The target is a helix-turn-helix transcriptional regulator from Acinetobacter.

Target sequence: MGVMHKFDIDPRISPKQFMELLGCKTTCFYGKIKRGEIKKPYYDGKKITYWHASYVKEIVEKNKLLLCTRQI

Starting nanobody, numbered sequentially along the chain: EVQLVESGGGQVETGGSLRLSCQASGSTSSIFLEAWFRQRPGKEREFVATILSRSGSTTYGSSVKGRFTISRDNAKSTVYLQMNSLKPEDTAVYYCYALYYDGTSWGQGTQVTVSS

Every structure and binding outcome here is a computed prediction, and none has been measured.

## Positions 32 and 50

In the binder, Phe32 of CDR1 rests against the target's Leu21, Lys57 and Val60, while Thr50 of CDR2 hydrogen-bonds to the backbone of target Arg12. Are F32W and T50D together a predicted upgrade over the parent, the best design so far?

No, they are a large predicted downgrade, and the variant cannot be placed reliably on the target. A bulkier ring or a partly buried charge could be responsible, but the pair cannot be separated.

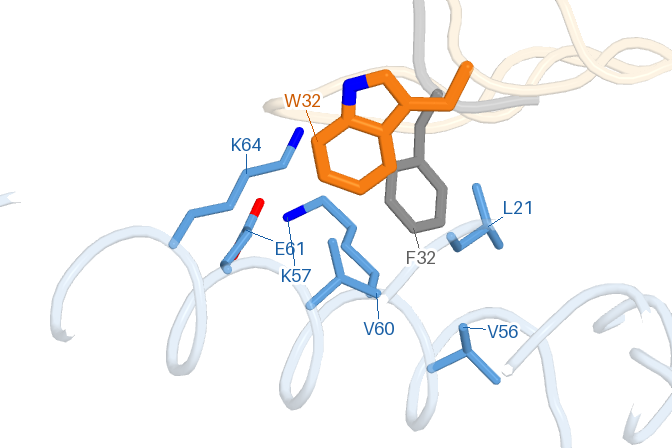
F32W near target Leu21, Lys57 and Val60, with the old side chain gray, the new one orange and target residues blue. Throughout, dashed lines are the polar contacts of just the one model drawn; the description keeps to bonds found in a majority of the models.

## Tyrosine at 33

The binder's Leu33, in CDR1, touches target Pro11 and Ile13. Would you expect L33Y to destabilise the complex?

Yes, the complex is predicted to be less stable. Tyr33 meets target Ile13 and Leu21, and the binder shifts. It gains contacts elsewhere, but its Ala35 leaves target Pro11 and its Phe37 leaves Ile9 and Asp10. The larger ring seems to fit only at the expense of this packing.

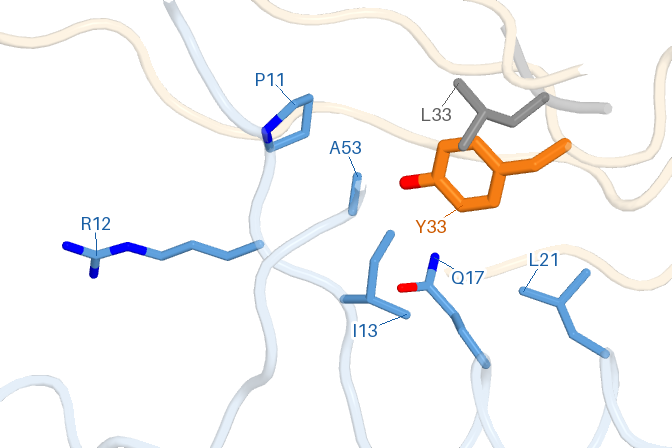
L33Y with target Pro11, Ile13 and Leu21.

## Aspartate at 57

The binder's Ser57, in CDR2, hydrogen-bonds to target Glu20 and, through its backbone, to Gln17. What does S57D do to predicted binding?

It impairs it, and no dependable binding arrangement emerges. A hydroxyl can donate a hydrogen bond to glutamate, whereas aspartate would probably be repelled.

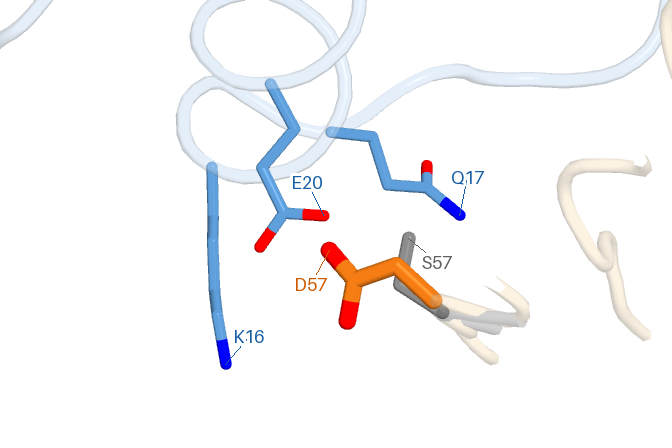
S57D with target Lys16, Gln17 and Glu20.

## Serine at 101

Tyr101, in the binder's CDR3, lies against target Glu61 and makes a backbone hydrogen bond to Lys57. Is Y101S an upgrade for predicted binding?

Yes, it is a predicted upgrade, and this variant becomes the parent. Ser101 only grazes target Lys57, and binder Phe32 loses touch with target Val60. The contacts do not explain the gain, though the aromatic ring appears dispensable.

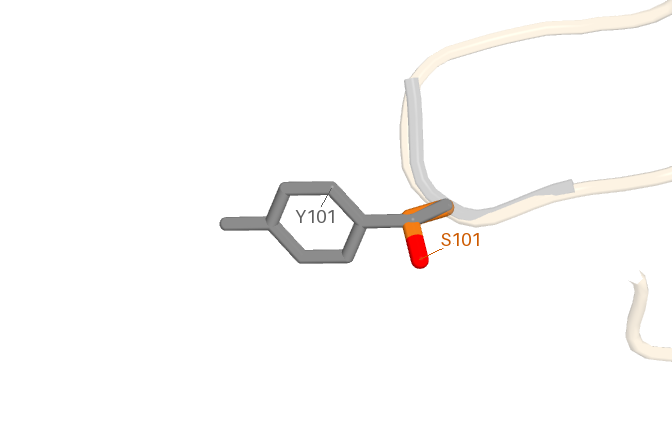
Y101S, with the old binder laid onto the new pose and no target residue near enough to draw.

## Positions 32 and 52

The binder's Phe32 now touches target Lys57, and its Leu52, in CDR2, sits against target Gln17 and Leu21. Would you expect F32Y with L52F to destabilise the complex?

Yes, the predicted loss of stability is large, and the binder's placement becomes uncertain. Both changes add bulk, so crowding is plausible, but neither can be singled out.

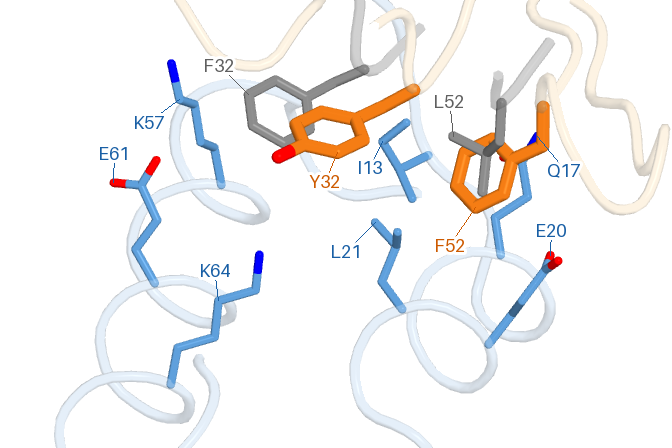
L52F and F32Y with target Gln17, Leu21 and Lys57.

## Tyrosine at 33 alongside Ser101

In the current parent, binder Leu33 rests on target Pro11. How does L33Y affect predicted binding in this setting?

It impairs it severely, leaving no trustworthy model of the complex. Tyrosine has now fared poorly in both backgrounds, suggesting that the space beside the proline does not suit so large a ring.

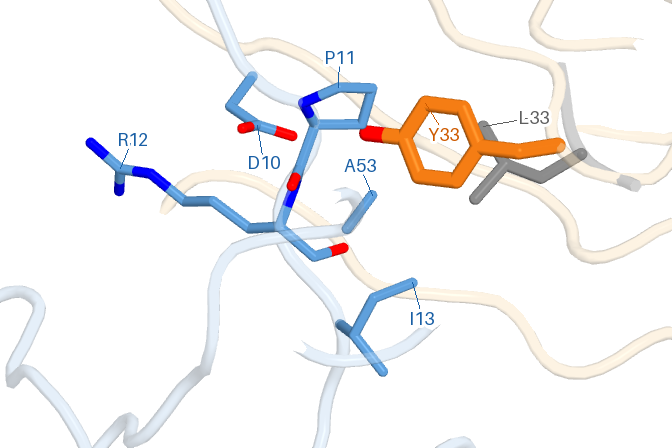
L33Y laid onto the parent's pose, near target Pro11 and Ile13.

## Isoleucine at 52

L52I rearranges the atoms of the binder leucine that touches target Gln17 and Leu21. Is it a predicted upgrade over the parent?

No, it is a large predicted downgrade. Ile52 touches the same target residues, so the contacts alone offer no explanation. Isoleucine branches closer to the backbone than leucine does, which may spoil the fit or the shape of the loop.

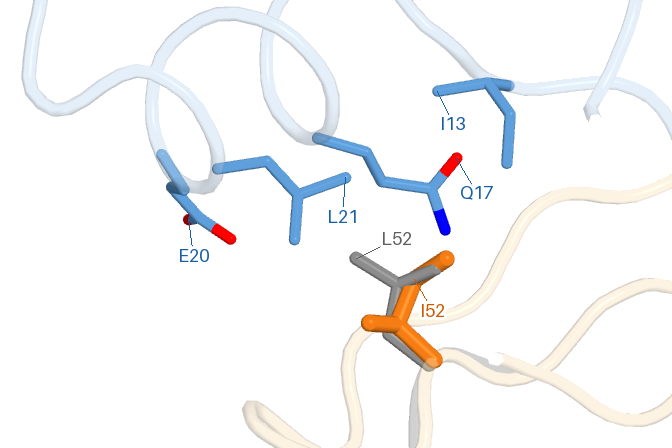
L52I with target Gln17 and Leu21.

## Lysine at 33

L33K puts a long, charged side chain where the binder's leucine meets target Pro11. Would you expect it to destabilise the complex?

Yes, the complex is predicted to be much less stable, and the binder finds no convincing placement. Burying a charge against a nonpolar proline ring is probably costly.

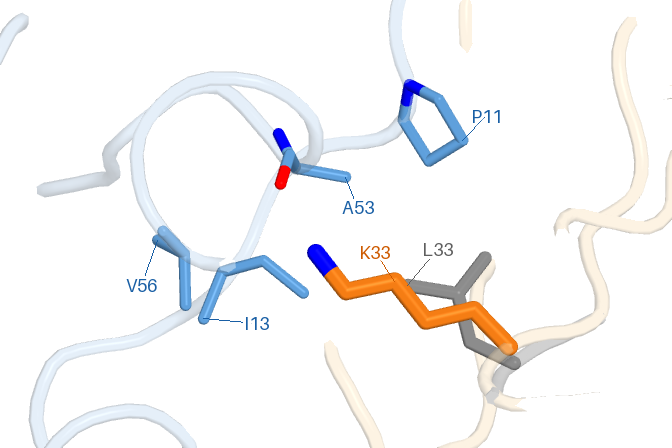
L33K laid onto the parent's pose, near target Pro11, Ile13 and Ala53.

## Glycine at 57

S57G removes the side chain from binder Ser57, which hydrogen-bonds to target Gln17 and Glu20. What happens to predicted binding?

It weakens. Gly57 keeps the backbone bond to Gln17 but loses the bond to Glu20, while binder Phe32 regains target Val60. The serine hydroxyl therefore seems useful, although glycine may also loosen the loop.

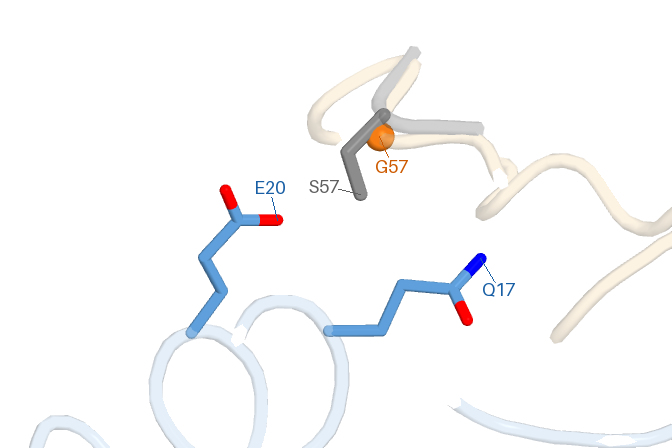
S57G with target Gln17 and Glu20.

## Positions 55 and 104

The binder's Ser55, in CDR2, hydrogen-bonds to target Glu20, while its Thr104, in CDR3, has no lasting contact with the target. Are S55Y and T104K together a predicted upgrade?

Yes, predicted binding improves, and both changes join Y101S in the parent. Tyr55 lies against target Glu20 and Leu21, and Lys104 just brushes target Lys6 and Asp8. The ring may cover more of the helix, and the lysine may be drawn to the aspartate, but neither change is tested alone.

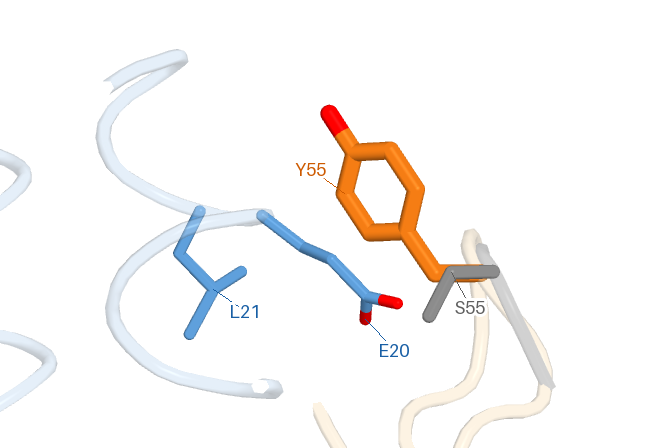
S55Y with target Glu20 and Leu21.

## Tyrosine at 50

Binder Thr50 hydrogen-bonds to the backbone of target Arg12. Would you expect T50Y to destabilise the complex?

Yes, the predicted destabilisation is large. Tyr50 keeps that bond, adds one to target Gln17, and presses against Pro11, Ile13 and Gln17. However, the binder shifts: its Ala35 and Phe47 leave target Pro11, its Phe37 leaves Asp10, and its Arg54 approaches the like charge of target Lys64. The new contacts probably cannot make up for disturbing the fit around the proline.

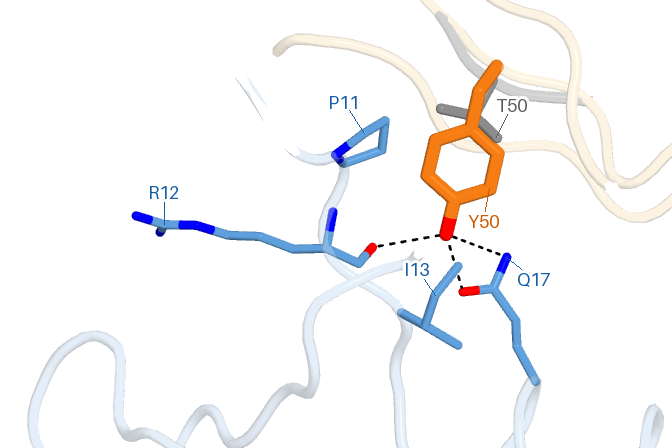
T50Y with target Pro11, Arg12, Ile13 and Gln17, the old binder laid onto the new pose.

## Aspartate at 57 alongside Tyr55

Binder Ser57 still hydrogen-bonds to target Gln17 and Glu20. What does S57D do to predicted binding in this parent?

It impairs it sharply. Asp57 keeps the backbone bond to Gln17 and rests against that residue, but its negative charge sits close to Glu20. Trading a hydrogen bond for repulsion is the likely cost.

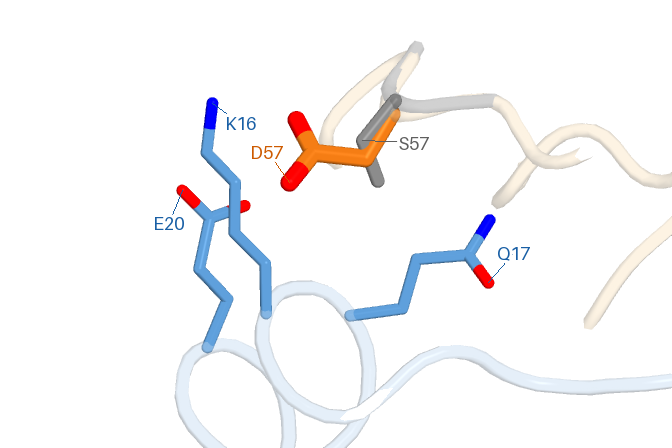
S57D with target Lys16, Gln17 and Glu20.

## Asparagine at 52

L52N puts a polar side chain of similar size in place of the binder leucine touching target Gln17 and Leu21. Is it a predicted upgrade?

No, predicted binding is far poorer. Asn52 hydrogen-bonds to target Glu20 but gives up the leucine's packing. Binder Leu33 gains target Ile13, and binder Ser57 gains target Lys16, yet these additions seem unable to replace a well-fitted nonpolar contact.

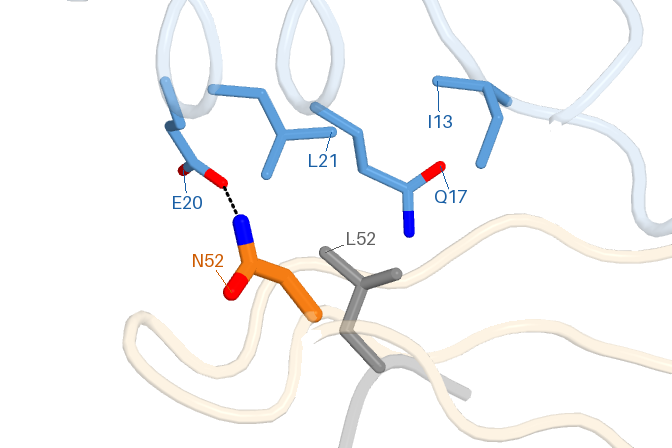
L52N with target Gln17, Glu20 and Leu21.

## Positions 57 and 59

In CDR2, binder Ser57 bonds to target Gln17 and Glu20, and binder Thr59 leans on Gln17. Would you expect S57N with T59I to destabilise the complex?

Yes, predicted stability falls steeply, and the model settles on no reliable arrangement. Each change swaps a small hydroxyl side chain for a larger one, perhaps crowding the helix, though either could be responsible.

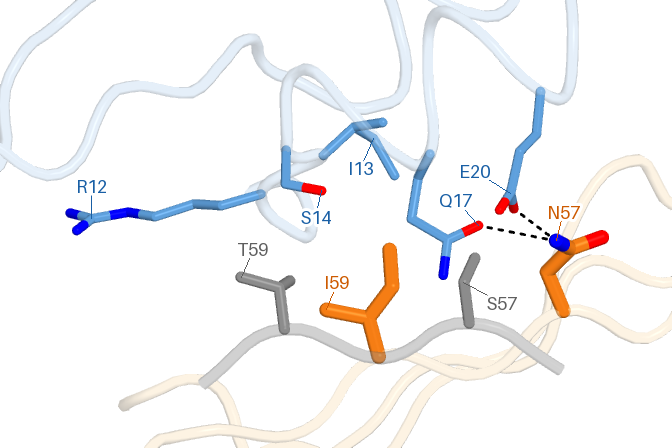
T59I and S57N with target Ser14, Gln17 and Glu20.

## Valine at 99

Leu99, in the binder's CDR3, touches target Ala53 and Lys57. How does L99V affect predicted binding?

It has little or no effect, and the parent stays. The shorter Val99 makes no consistent contact with the target, which suggests that the leucine's packing contributes little.

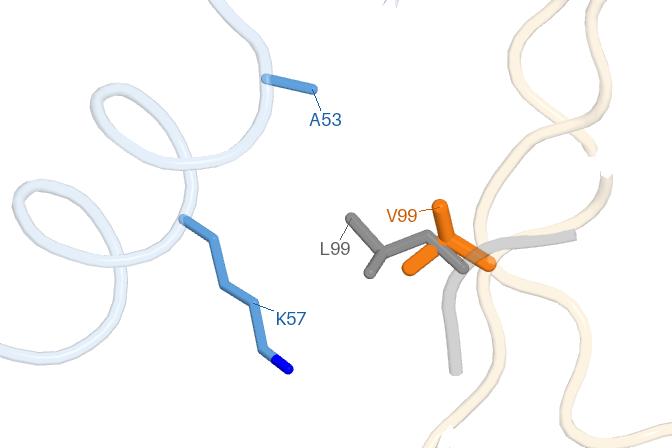
L99V with target Ala53 and Lys57.

## Glycine at 52

L52G strips away the binder side chain that lies against target Gln17 and Leu21. Is it a predicted upgrade over the parent?

No, it is a large predicted downgrade, with no credible placement on the target. Glycine probably leaves a gap and a floppier loop. Taken with isoleucine and asparagine, this points to a need for leucine's shape as well as its nonpolar character.

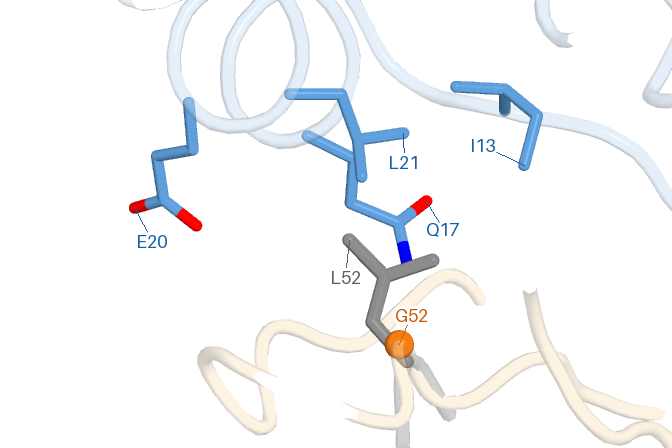
L52G with target Gln17, Glu20 and Leu21.

## Methionine at 99

L99M gives the binder a longer, unbranched side chain where leucine meets target Ala53 and Lys57. Would you expect it to destabilise the complex?

No, the complex is predicted to be more stable, and Met99 is carried forward. It touches the same target residues, so the reason is uncertain. Flexible methionine may settle against the helix in a way that neither leucine nor valine can.

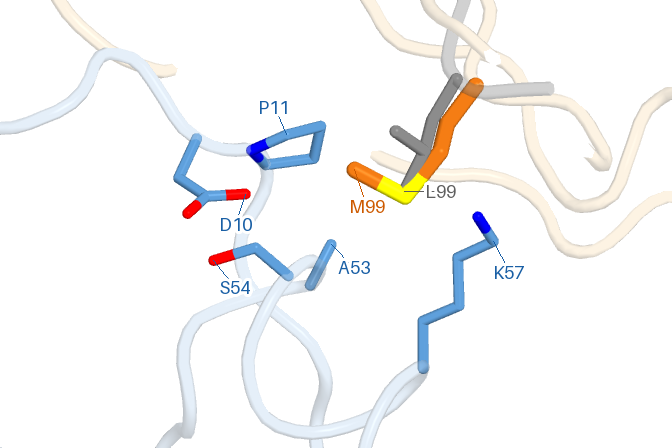
L99M with target Pro11, Ala53 and Lys57.

## Glycine at 33

L33G removes the binder side chain resting on target Pro11. What does it do to predicted binding?

It impairs it. Gly33 has no stable target contact. Binder Met99 takes up contact with Pro11 and leaves target Ala53, while binder Phe32 and Tyr55 both lose target Leu21. Leucine seems to fill this space well enough to keep its neighbours in position.

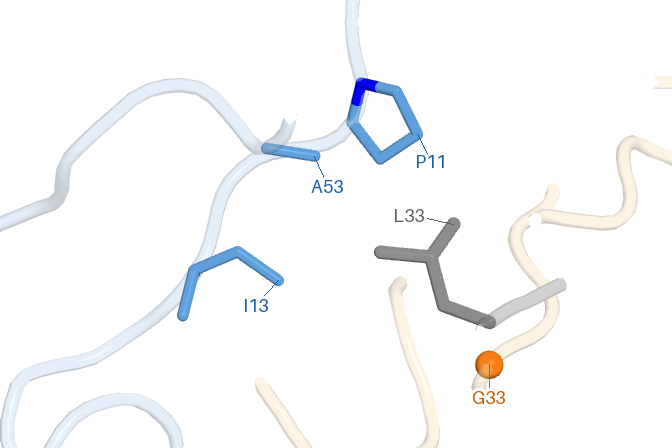
L33G with target Pro11, Ile13 and Ala53.

## What this target wants from a binder

The best design carries S55Y, L99M, Y101S and T104K. Its interface is modelled with confidence, and it is predicted to bind far better than the starting nanobody.

Final sequence: EVQLVESGGGQVETGGSLRLSCQASGSTSSIFLEAWFRQRPGKEREFVATILSRYGSTTYGSSVKGRFTISRDNAKSTVYLQMNSLKPEDTAVYYCYAMYSDGKSWGQGTQVTVSS

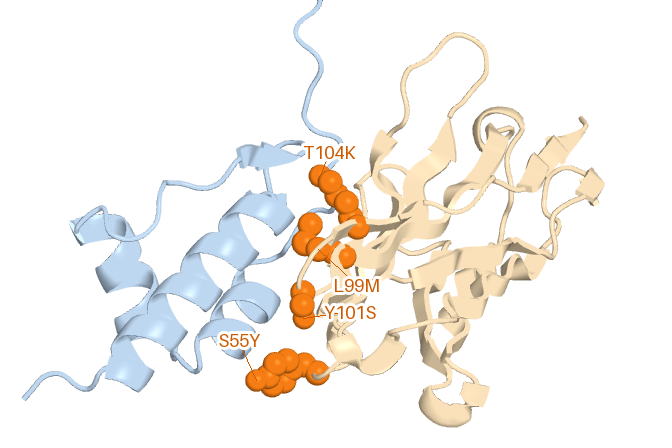
The final complex, with the target pale blue, the binder pale orange and the changed side chains as orange spheres.

The predictions favor a snug, mostly nonpolar cradle for the target loop from Ile9 to Arg12. Binder Leu33, Ala35, Phe37, Phe47 and Tyr97 surround Pro11, Arg45 and Trp106 meet Ile9, and Thr50 bonds to the Arg12 backbone. Of these, only positions 33 and 50 are varied, and the predictions prefer a medium nonpolar side chain at 33 and a small polar one at 50.

Along the target helix bearing Gln17, Glu20 and Leu21, they favor leucine at binder position 52 and serine at 57, with Thr59 alongside. Tyr55 covers Glu20 and Leu21 and, in the final model, bonds to the Glu20 backbone, although its predicted benefit cannot be separated from that of Lys104.

Near target Ala53 and Lys57, the predictions favor flexible methionine at binder position 99 and small serine at 101, whose backbone bonds to Lys57 in the final model. Binder Phe32 spans target Leu21 and Lys57, and binder Ser62 hydrogen-bonds to target Asp44, but neither is tested alone.

The predictions argue against tyrosine at binder positions 33 or 50, a charge or a gap at 33, replacing Leu52, and putting a negative charge at 57 beside target Glu20. They also warn against gaining contacts at the expense of the fit around target Pro11.